# Minibinder variants against a Desulfovibrionales GNAT acetyltransferase

The surface covered by this 67-residue minibinder was a short helical stretch and its neighbouring loops on a GNAT family N-acetyltransferase from Desulfovibrionales. The helical part offered nonpolar side chains flanked by glutamates, and the loop after it offered asparagines for hydrogen bonding. Every structure described here, like every gain, loss or lack of change in binding, was computed rather than measured.

Target sequence: MGQLRAYKDLVIDWEMTPEDAVAIYLEWGNNGYRGGYQNAVKGKEDFSHYFVINTWNEKPTATLLYRNSDGAKELAVLALPDTLAKKFLHGVYNHKGVYPVNADVKEWLETELYN

Starting binder sequence: MSPPERALERLINILRNYVRKHKARLSEKQKINSYNAAVAAIGIIAKDLPQSIADERIRRAYELLFQ

Modelled complex:
Amino acid sequence: MGQLRAYKDLVIDWEMTPEDAVAIYLEWGNNGYRGGYQNAVKGKEDFSHYFVINTWNEKPTATLLYRNSDGAKELAVLALPDTLAKKFLHGVYNHKGVYPVNADVKEWLETELYN
Amino acid sequence: MSPPERALERLINILRNYVRKHKARLSEKQKINSYNAAVAAIGIIAKDLPQSIADERIRRAYELLFQ
């Protein structure tokens, strides 16, 4: 059973661009955790759910966010499996940041949501 | 302007608006972090563009944050 099964009925917006990920990072991660959610930069519709990949910590994580009129709220955080994490970090040259979901990560997240 | 070039302009505008909003309160650490995040995104967006276009956008990001 997937780790995200509780969220299986959500309509996930998979179309995060790199510039949108930066906008979210600047207001959320670079202004202080949690307190920045109310100021999440626009770029997503209100009342939408989406993932970002955070490489700020030692292990990359996928964070499920819910955007509403007050900002973005963290619903779940999953560490990427080791093989996927290594491949992802090679793709971004180990730079710390916030990144969109790529195809490999989306496939994994769909497994966690729907199986 | 090509779709990747439009995406680069949107990124620069996102950064400009962030700097405009927070200018007096940004620490050196926040500026460095913002720059690194922008450079990583520029690399992804501009992967198939001439290096000179990516370099120009990196220079603009630097100017926004450190000037």
């Amino acid at each position: 059973m997937g780790q995200l099964r509780a969220y299986k009925d959500l309509v996930i917006d998979w179309e995060m661009t790199p510039e949108d990920a930066v906008a979210i990072y600047l207001e959320w991660g670079n202004n202080g955790y949690r307190g920045g959610y109310q100021n999440a930069v626009k770029g997503k519709e209100d009342f939408s759910h989406y993932f970002v990949i955070n490489t700020w910590n030692e292990k990359p994580t996928a964070t499920l966010l819910y955007r509403n009129s007050d900002g973005a709220k963290e619903l779940a955080v999953l560490a990427l499996p080791d093989t996927l994490a290594k491949k992802f970090l090679h793709g971004v040259y180990n730079h710390k940041g916030v990144y969109p979901v790529n195809a490999d990560v989306k496939e994994w997240l769909e497994t966690e949501l729907y199986n | 302007m090509s779709p990747p070039e439009r995406a680069l302009e949107r990124l620069i505008n996102i950064l400009r608006n962030y700097v405009r909003k927070h200018k007096a309160r940004l620490s050196e650490k926040q500026k460095i972090n913002s720059y690194n995040a922008a450079v990583a995104a520029i690399g992804i967006i501009a992967k198939d563009l001439p290096q000179s276009i990516a370099d120009e956008r990196i220079r603009r990001a630097y100017e926004l944050l450190f000037q």

On helix 1 of the starting binder, R10 formed a salt bridge with target E19, while L11 and I14 together covered target E19, V22 and A23. Binder Y18 lay against target L26 and E27 and hydrogen-bonded to target N30. Binder K21 paired with target E27, and binder H22 hydrogen-bonded to target E27 and N31.

On binder helix 2, Q30, N33 and S34 all hydrogen-bonded to target N30. Binder A37 rested on target Y25, and binder A41, I44 and I45 gathered around target P18. Each variant was made from the working design, meaning the best binder up to that point, and all mutations refer to the binder.

## 1. N33F and A41V

Following N33F and A41V, the binder was predicted to bind far more weakly. In helix 2, N33 had hydrogen-bonded to target N30 and A41 had sat against target P18, but the variant could not be placed reliably. A lost polar bond or crowding by either larger side chain could have been responsible. Neither mutation was kept.

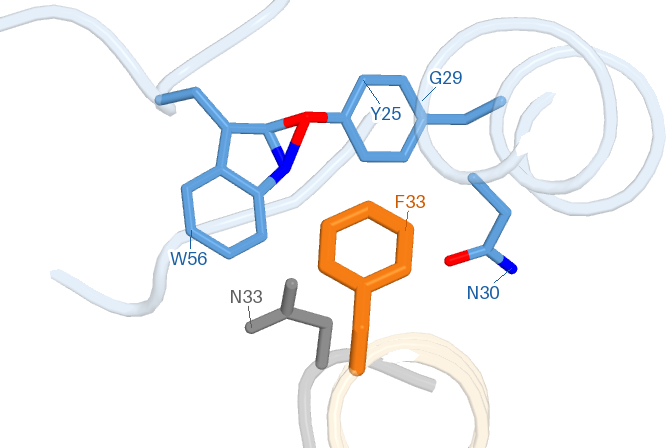
N33F is shown near target Y25, N30 and W56, with the old side chain in gray, the new one in orange and target residues in blue. In every panel, a dashed line is a polar contact in that particular model; the text goes by what most predictions agree on, which may be fewer bonds.

## 2. N36E

Relative to the working design, N36E made a roughly equivalent binder in the prediction. N36, on helix 2, had no consistent partner, and glutamate only brushed target W56 and K96. Bringing a negative charge near that lysine apparently offered little, and asparagine stayed.

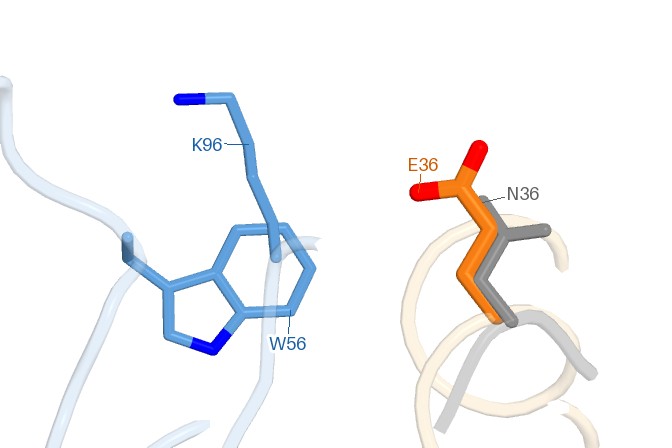
N36E is shown with target W56 and K96.

## 3. A7L

The bottom line on A7L was much poorer predicted binding. A7 had only grazed target E19 from early in helix 1, and with leucine no dependable binding mode emerged. A bulky nonpolar group may have crowded the glutamate that binder R10 paired with. The mutation was dropped.

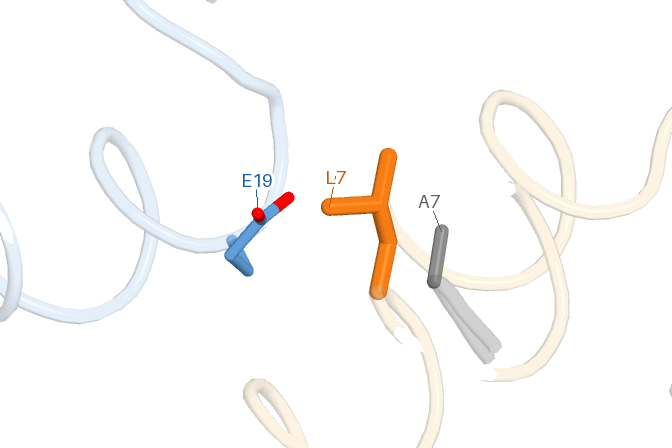
A7L is shown beside target E19.

## 4. I14S

I14S gave a far worse predicted binder. The helix 1 isoleucine had lain across target E19 and A23, whereas the serine variant had no well-defined position on the target. Serine is small, polar and less suited to a helix, so it probably could not replace that nonpolar cover. I14 was retained.

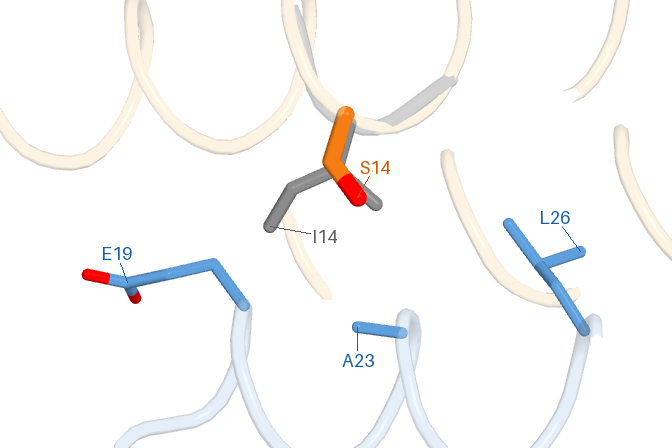
I14S is laid onto the earlier design's pose beside target E19, A23 and L26.

## 5. A37L

A37L was worth a look because it impaired predicted binding. A37 had fitted against target Y25 from the middle of helix 2, and leucine left the binder's placement uncertain. The space beside the aromatic ring may have suited a methyl group better than a branched chain. The working design was unchanged.

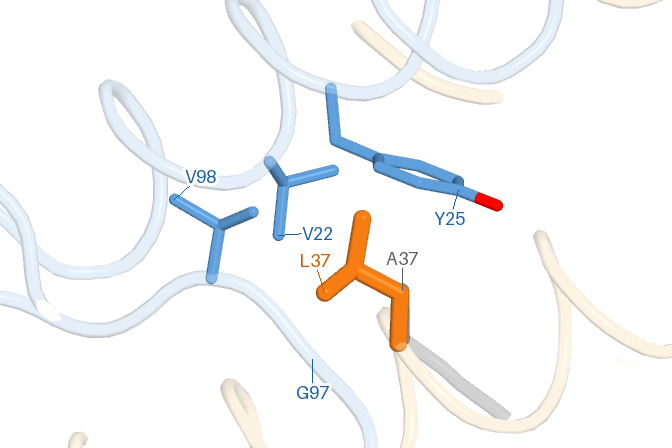
A37L is shown among target V22, Y25, G97 and V98.

## 6. A7L and L11P

Following A7L and L11P, modelled binding was far weaker. In helix 1, A7 had skimmed target E19 and L11 had covered target E19 and V22; the new contacts could not be assigned. Proline tends to break helices, but A7L had already been very damaging alone, so the cost of L11P remained unknown. Both were discarded.

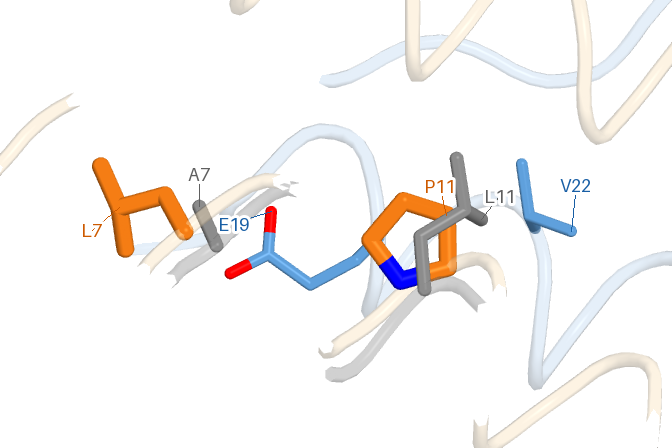
L11P and A7L are laid onto the earlier design's pose near target E19 and V22.

## 7. K21R and I44L

Relative to the working design, K21R with I44L made a better predicted binder. On helix 1, arginine preserved the lysine's salt bridge to target E27. On helix 2, leucine kept the isoleucine's contact with target P18 and also reached target Y99.

Leucine branches farther from the backbone, which may have helped it span the two rings, while arginine offers a carboxylate a broader hydrogen-bonding group. Neither mutation was tested alone, so the gain belonged to the pair, and both entered the working design.

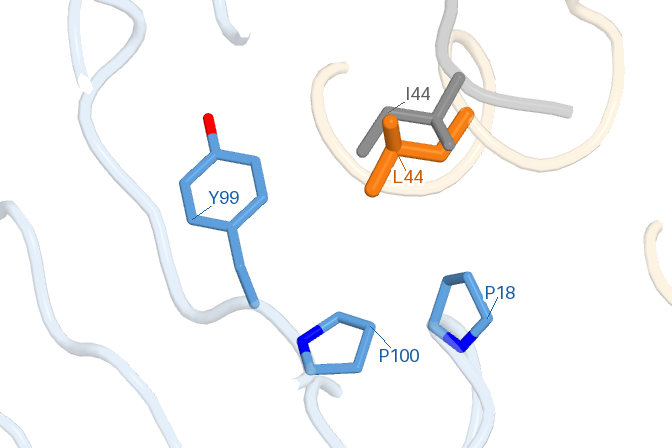
I44L is shown with target P18, Y99 and P100.

## 8. A40L

For A40L, the bottom line was much poorer computed binding. In the working design, A40 on helix 2 nestled against target H95 and Y99. The leucine variant yielded no trustworthy complex, suggesting that the helix ran too close to this target loop to accept the bulk. Alanine stayed.

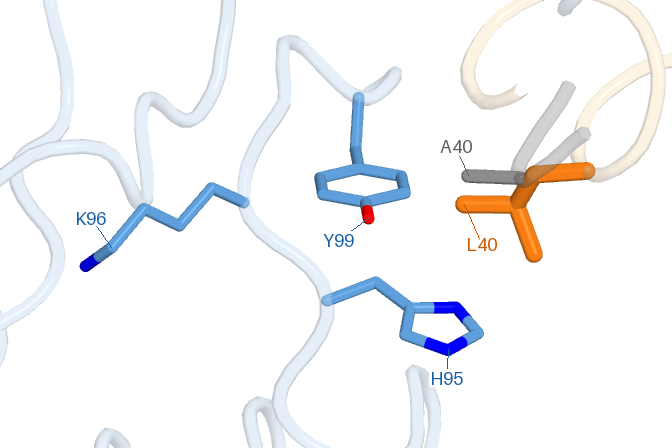
A40L is shown against target H95, K96 and Y99.

## 9. R21K and Q30N

R21K with Q30N gave a worse predicted binder. On helix 1, the salt bridge from R21 to target E27 disappeared, and lysine only grazed target N39. On helix 2, the new asparagine still lay against target N30 and bonded to it through the binder backbone, but lacked the glutamine's hydrogen bond to that residue's backbone. Either loss could have mattered, although lysine had reached target E27 in the starting design. Neither mutation was adopted.

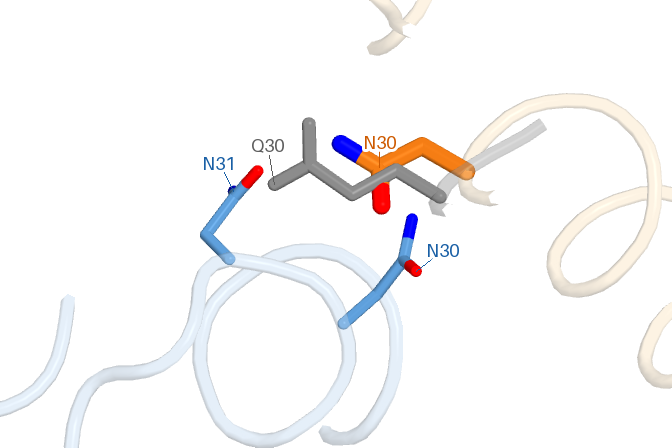
Binder mutation Q30N is shown with target N30 and N31.

## 10. R10A and Y18S

The pairing of R10A and Y18S merited a look because it severely impaired predicted binding. R10 had formed the salt bridge with target E19, and Y18 had covered target L26 while hydrogen-bonding to target N30. With both shortened, the binder found no convincing position. Helix 1 had probably lost both charge pairing and packing, though their shares could not be separated. Both original residues were kept.

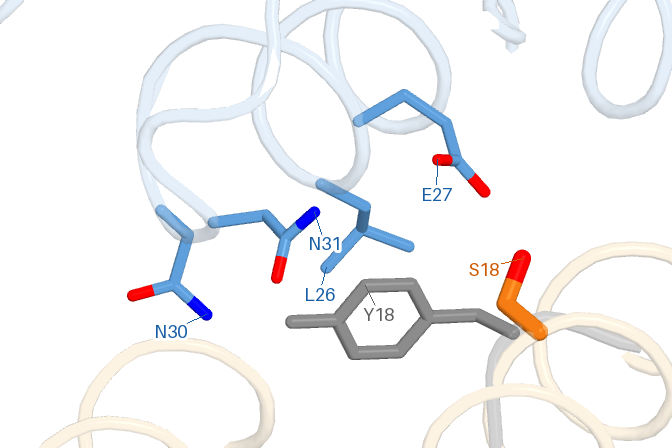
Y18S is laid onto the earlier design's pose near target L26, E27, N30 and N31.

## 11. N36E

Following N36E, now alongside R21 and L44, the binder was predicted to bind about as strongly as before. N36 had lightly touched target W56 and K96, whereas glutamate settled against W56. No salt bridge to target K96 appeared, and the closer packing from helix 2 brought no evident benefit. The mutation was again left out.

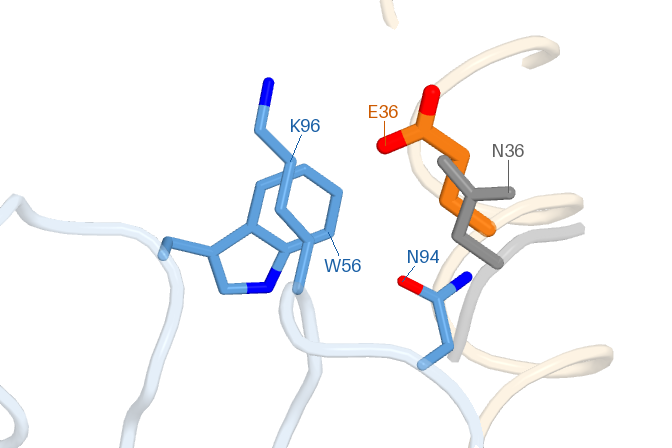
N36E is shown with target W56, N94 and K96.

## 12. S34A

Relative to the working design, S34A made a far better predicted binder. Serine had hydrogen-bonded to target N30, while alanine only brushed target L26 and N30. Farther along helix 2, however, the backbone of binder N36 gained a hydrogen bond to target N94, binder A37 met target W56, and binder A40 met target N94.

Alanine favors a helix and avoids the cost of burying a hydroxyl, so it may have let helix 2 seat better. The serine's bond was apparently dispensable, perhaps because target N30 had other partners. S34A was carried forward.

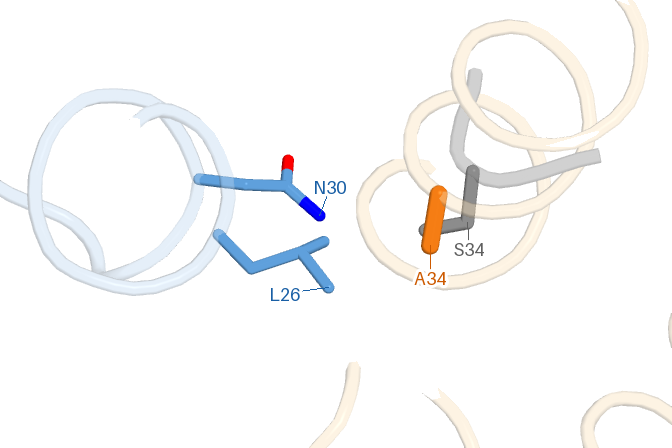
S34A is shown beside target L26 and N30.

## 13. I14S

The bottom line on I14S, this time with A34 present, was much poorer predicted binding. Isoleucine had still covered target E19 and A23, and serine again left the complex poorly defined. The improvement in helix 2 evidently could not make up for lost packing on helix 1, and I14 remained.

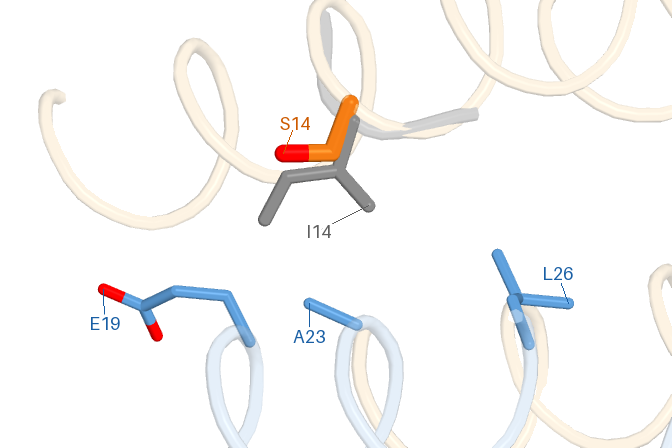
I14S is overlaid on the earlier design's pose with target E19, A23 and L26.

## 14. A40Y

A40Y produced a far worse binder in the prediction. Alanine had touched target N94 and Y99, whereas tyrosine lay against target V92 and Y99. Binder H22 gained a hydrogen bond to target E27, but binder N36 and A37 both lost target W56, and N36 lost its backbone bond to target N94. The ring seemed to push this part of helix 2 away, consistent with the size limit suggested by A40L. It was not kept.

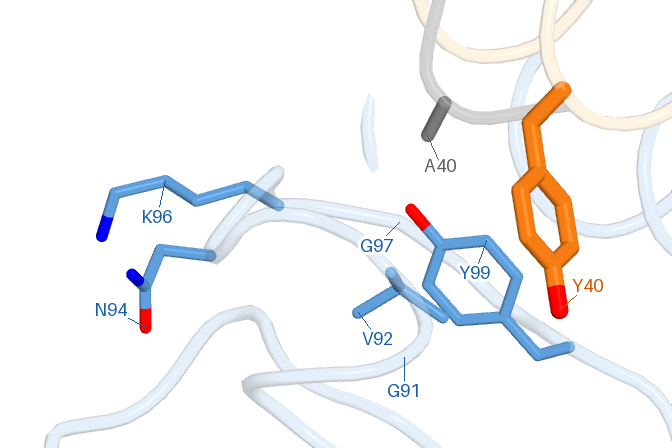
A40Y is shown with nearby target residues, including V92, N94 and Y99.

## 15. N33Y and A37L

N33Y with A37L deserved a look because it sharply reduced predicted binding. Binder N33 had leaned on target Y25 and hydrogen-bonded to target N30, while A37 had fitted against target Y25 and W56. No reliable arrangement was found for the variant. Enlarging residues on successive turns of helix 2 probably crowded this patch, but A37L had hurt alone earlier, so the role of N33Y was unresolved. Both were set aside.

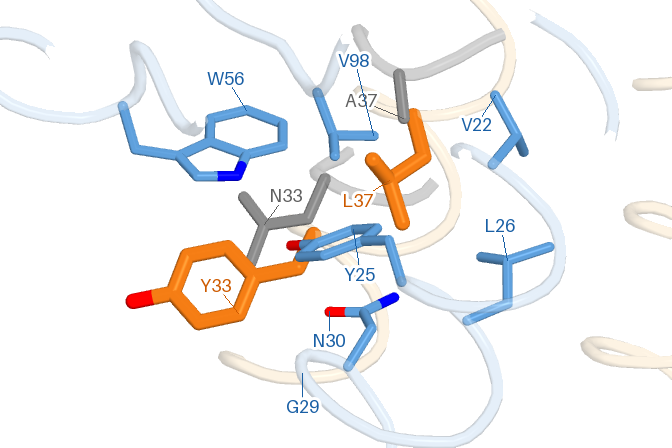
N33Y and A37L are laid onto the earlier design's pose near target Y25, L26, N30 and W56.

## 16. I14H and A34M

Following I14H and A34M, the binder was expected to bind far more weakly. I14 on helix 1 had covered target E19 and A23, and A34 on helix 2 had just reached target L26 and N30. The variant's placement was too uncertain to describe. A polar ring may have replaced isoleucine poorly, or methionine may have overfilled the alanine's space. Neither was retained.

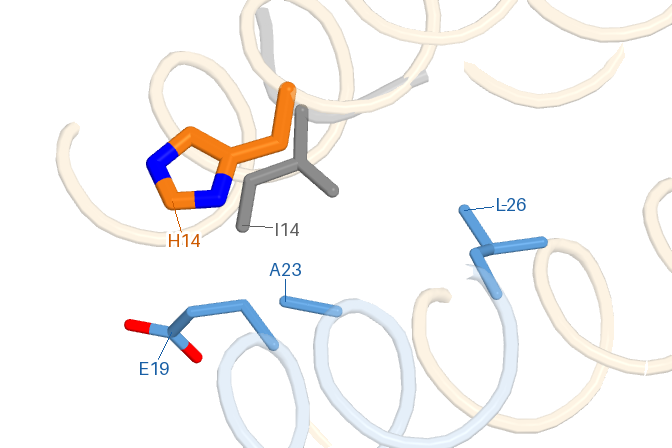
I14H is laid onto the earlier design's pose beside target E19, A23 and L26.

## 17. I45M

Compared with the working design, I45M made an essentially equivalent predicted binder. Both side chains rested on target P18 from the end of helix 2, suggesting that nonpolar contact mattered more here than exact shape. Isoleucine stayed.

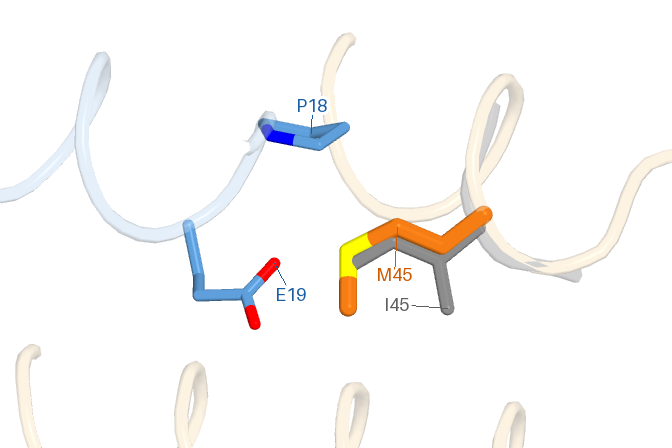
I45M is shown with target P18 and E19.

## 18. Q30N

The bottom line on Q30N alone was poorer modelled binding. Asparagine preserved the backbone-involving hydrogen bonds with target N30 but no longer packed against it, and binder A37 lost target W56. The contacts lost differed from those in variant 9, yet both results suggested that glutamine's extra methylene helped seat helix 2 against this loop. Q30 was kept.

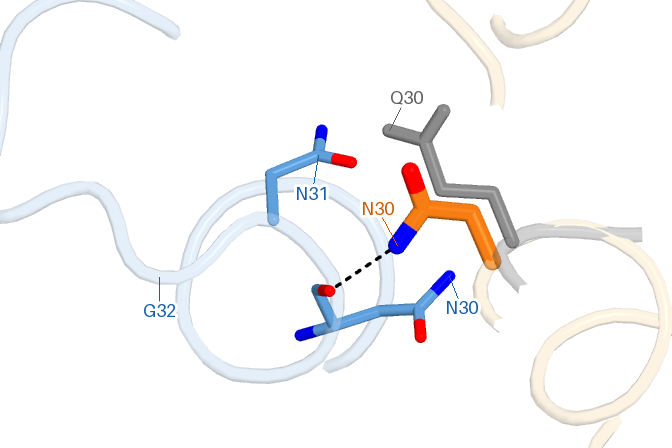
Binder mutation Q30N is shown with target N30, N31 and G32.

## 19. G43L

G43L gave a better predicted binder. Glycine, late in helix 2, had scarcely reached target Y93, whereas leucine lay against target H95, and neighbouring binder L44 gained contacts with target V92, Y93 and Y99. In exchange, binder N33 lost target Y25, and binder N36 and A40 lost target N94.

Fuller nonpolar coverage of the loop, perhaps helped by leucine's greater helix preference, seemed to outweigh those losses. G43L joined the working design.

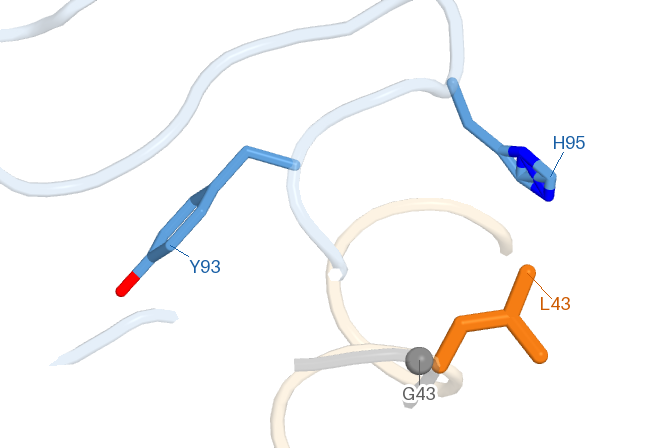
G43L is shown beside target Y93 and H95.

## The resulting design

The best design overall was variant 19, which carried K21R, S34A, G43L and I44L. Its predicted binding was far better than that of the starting binder, and its interface was modelled with confidence.

Final binder sequence: MSPPERALERLINILRNYVRRHKARLSEKQKINAYNAAVAAILLIAKDLPQSIADERIRRAYELLFQ

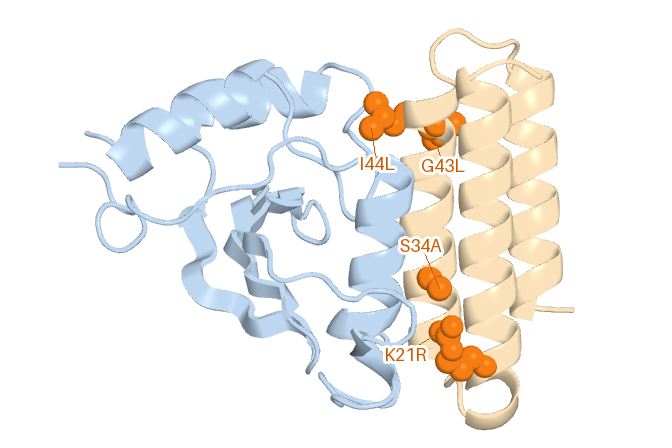
The whole final complex is shown with the target in pale blue, the binder in pale orange and the side chains that differ from the start as orange spheres.

## What the target wanted from a binder

On binder helix 1, the predictions favored a nonpolar middle flanked by positive charges. L11, I14 and Y18 covered target E19, V22, A23 and L26, while R10 and R21 paired with target E19 and E27, and H22 met target N31 and Y33. The case for a substantial nonpolar residue at position 14 was the firmest, since positions 10, 11, 18 and 21 were changed only in pairs and position 22 was untested.

On binder helix 2, they favored glutamine at position 30, which engaged target N30 together with binder N33 and Y18. Alanine was preferred at positions 34, 37 and 40, where the helix appeared to run close to the target. Larger nonpolar residues suited the far end, with L43 on target H95, L44 among target P18, V92, Y93, Y99 and P100, and isoleucine or methionine at position 45 on target P18.

The predictions disfavored added bulk at binder positions 7, 37 and 40, serine at 14 or 34, and a shorter amide at 30. Enlarging positions 33, 34 or 41 and placing proline at 11 also fared badly, though only in combination with other mutations, and a negative charge at 36 brought no gain. Overall, the favored binder kept the middle of its helix 2 contact face small and carried its nonpolar bulk at that helix's far end and along helix 1.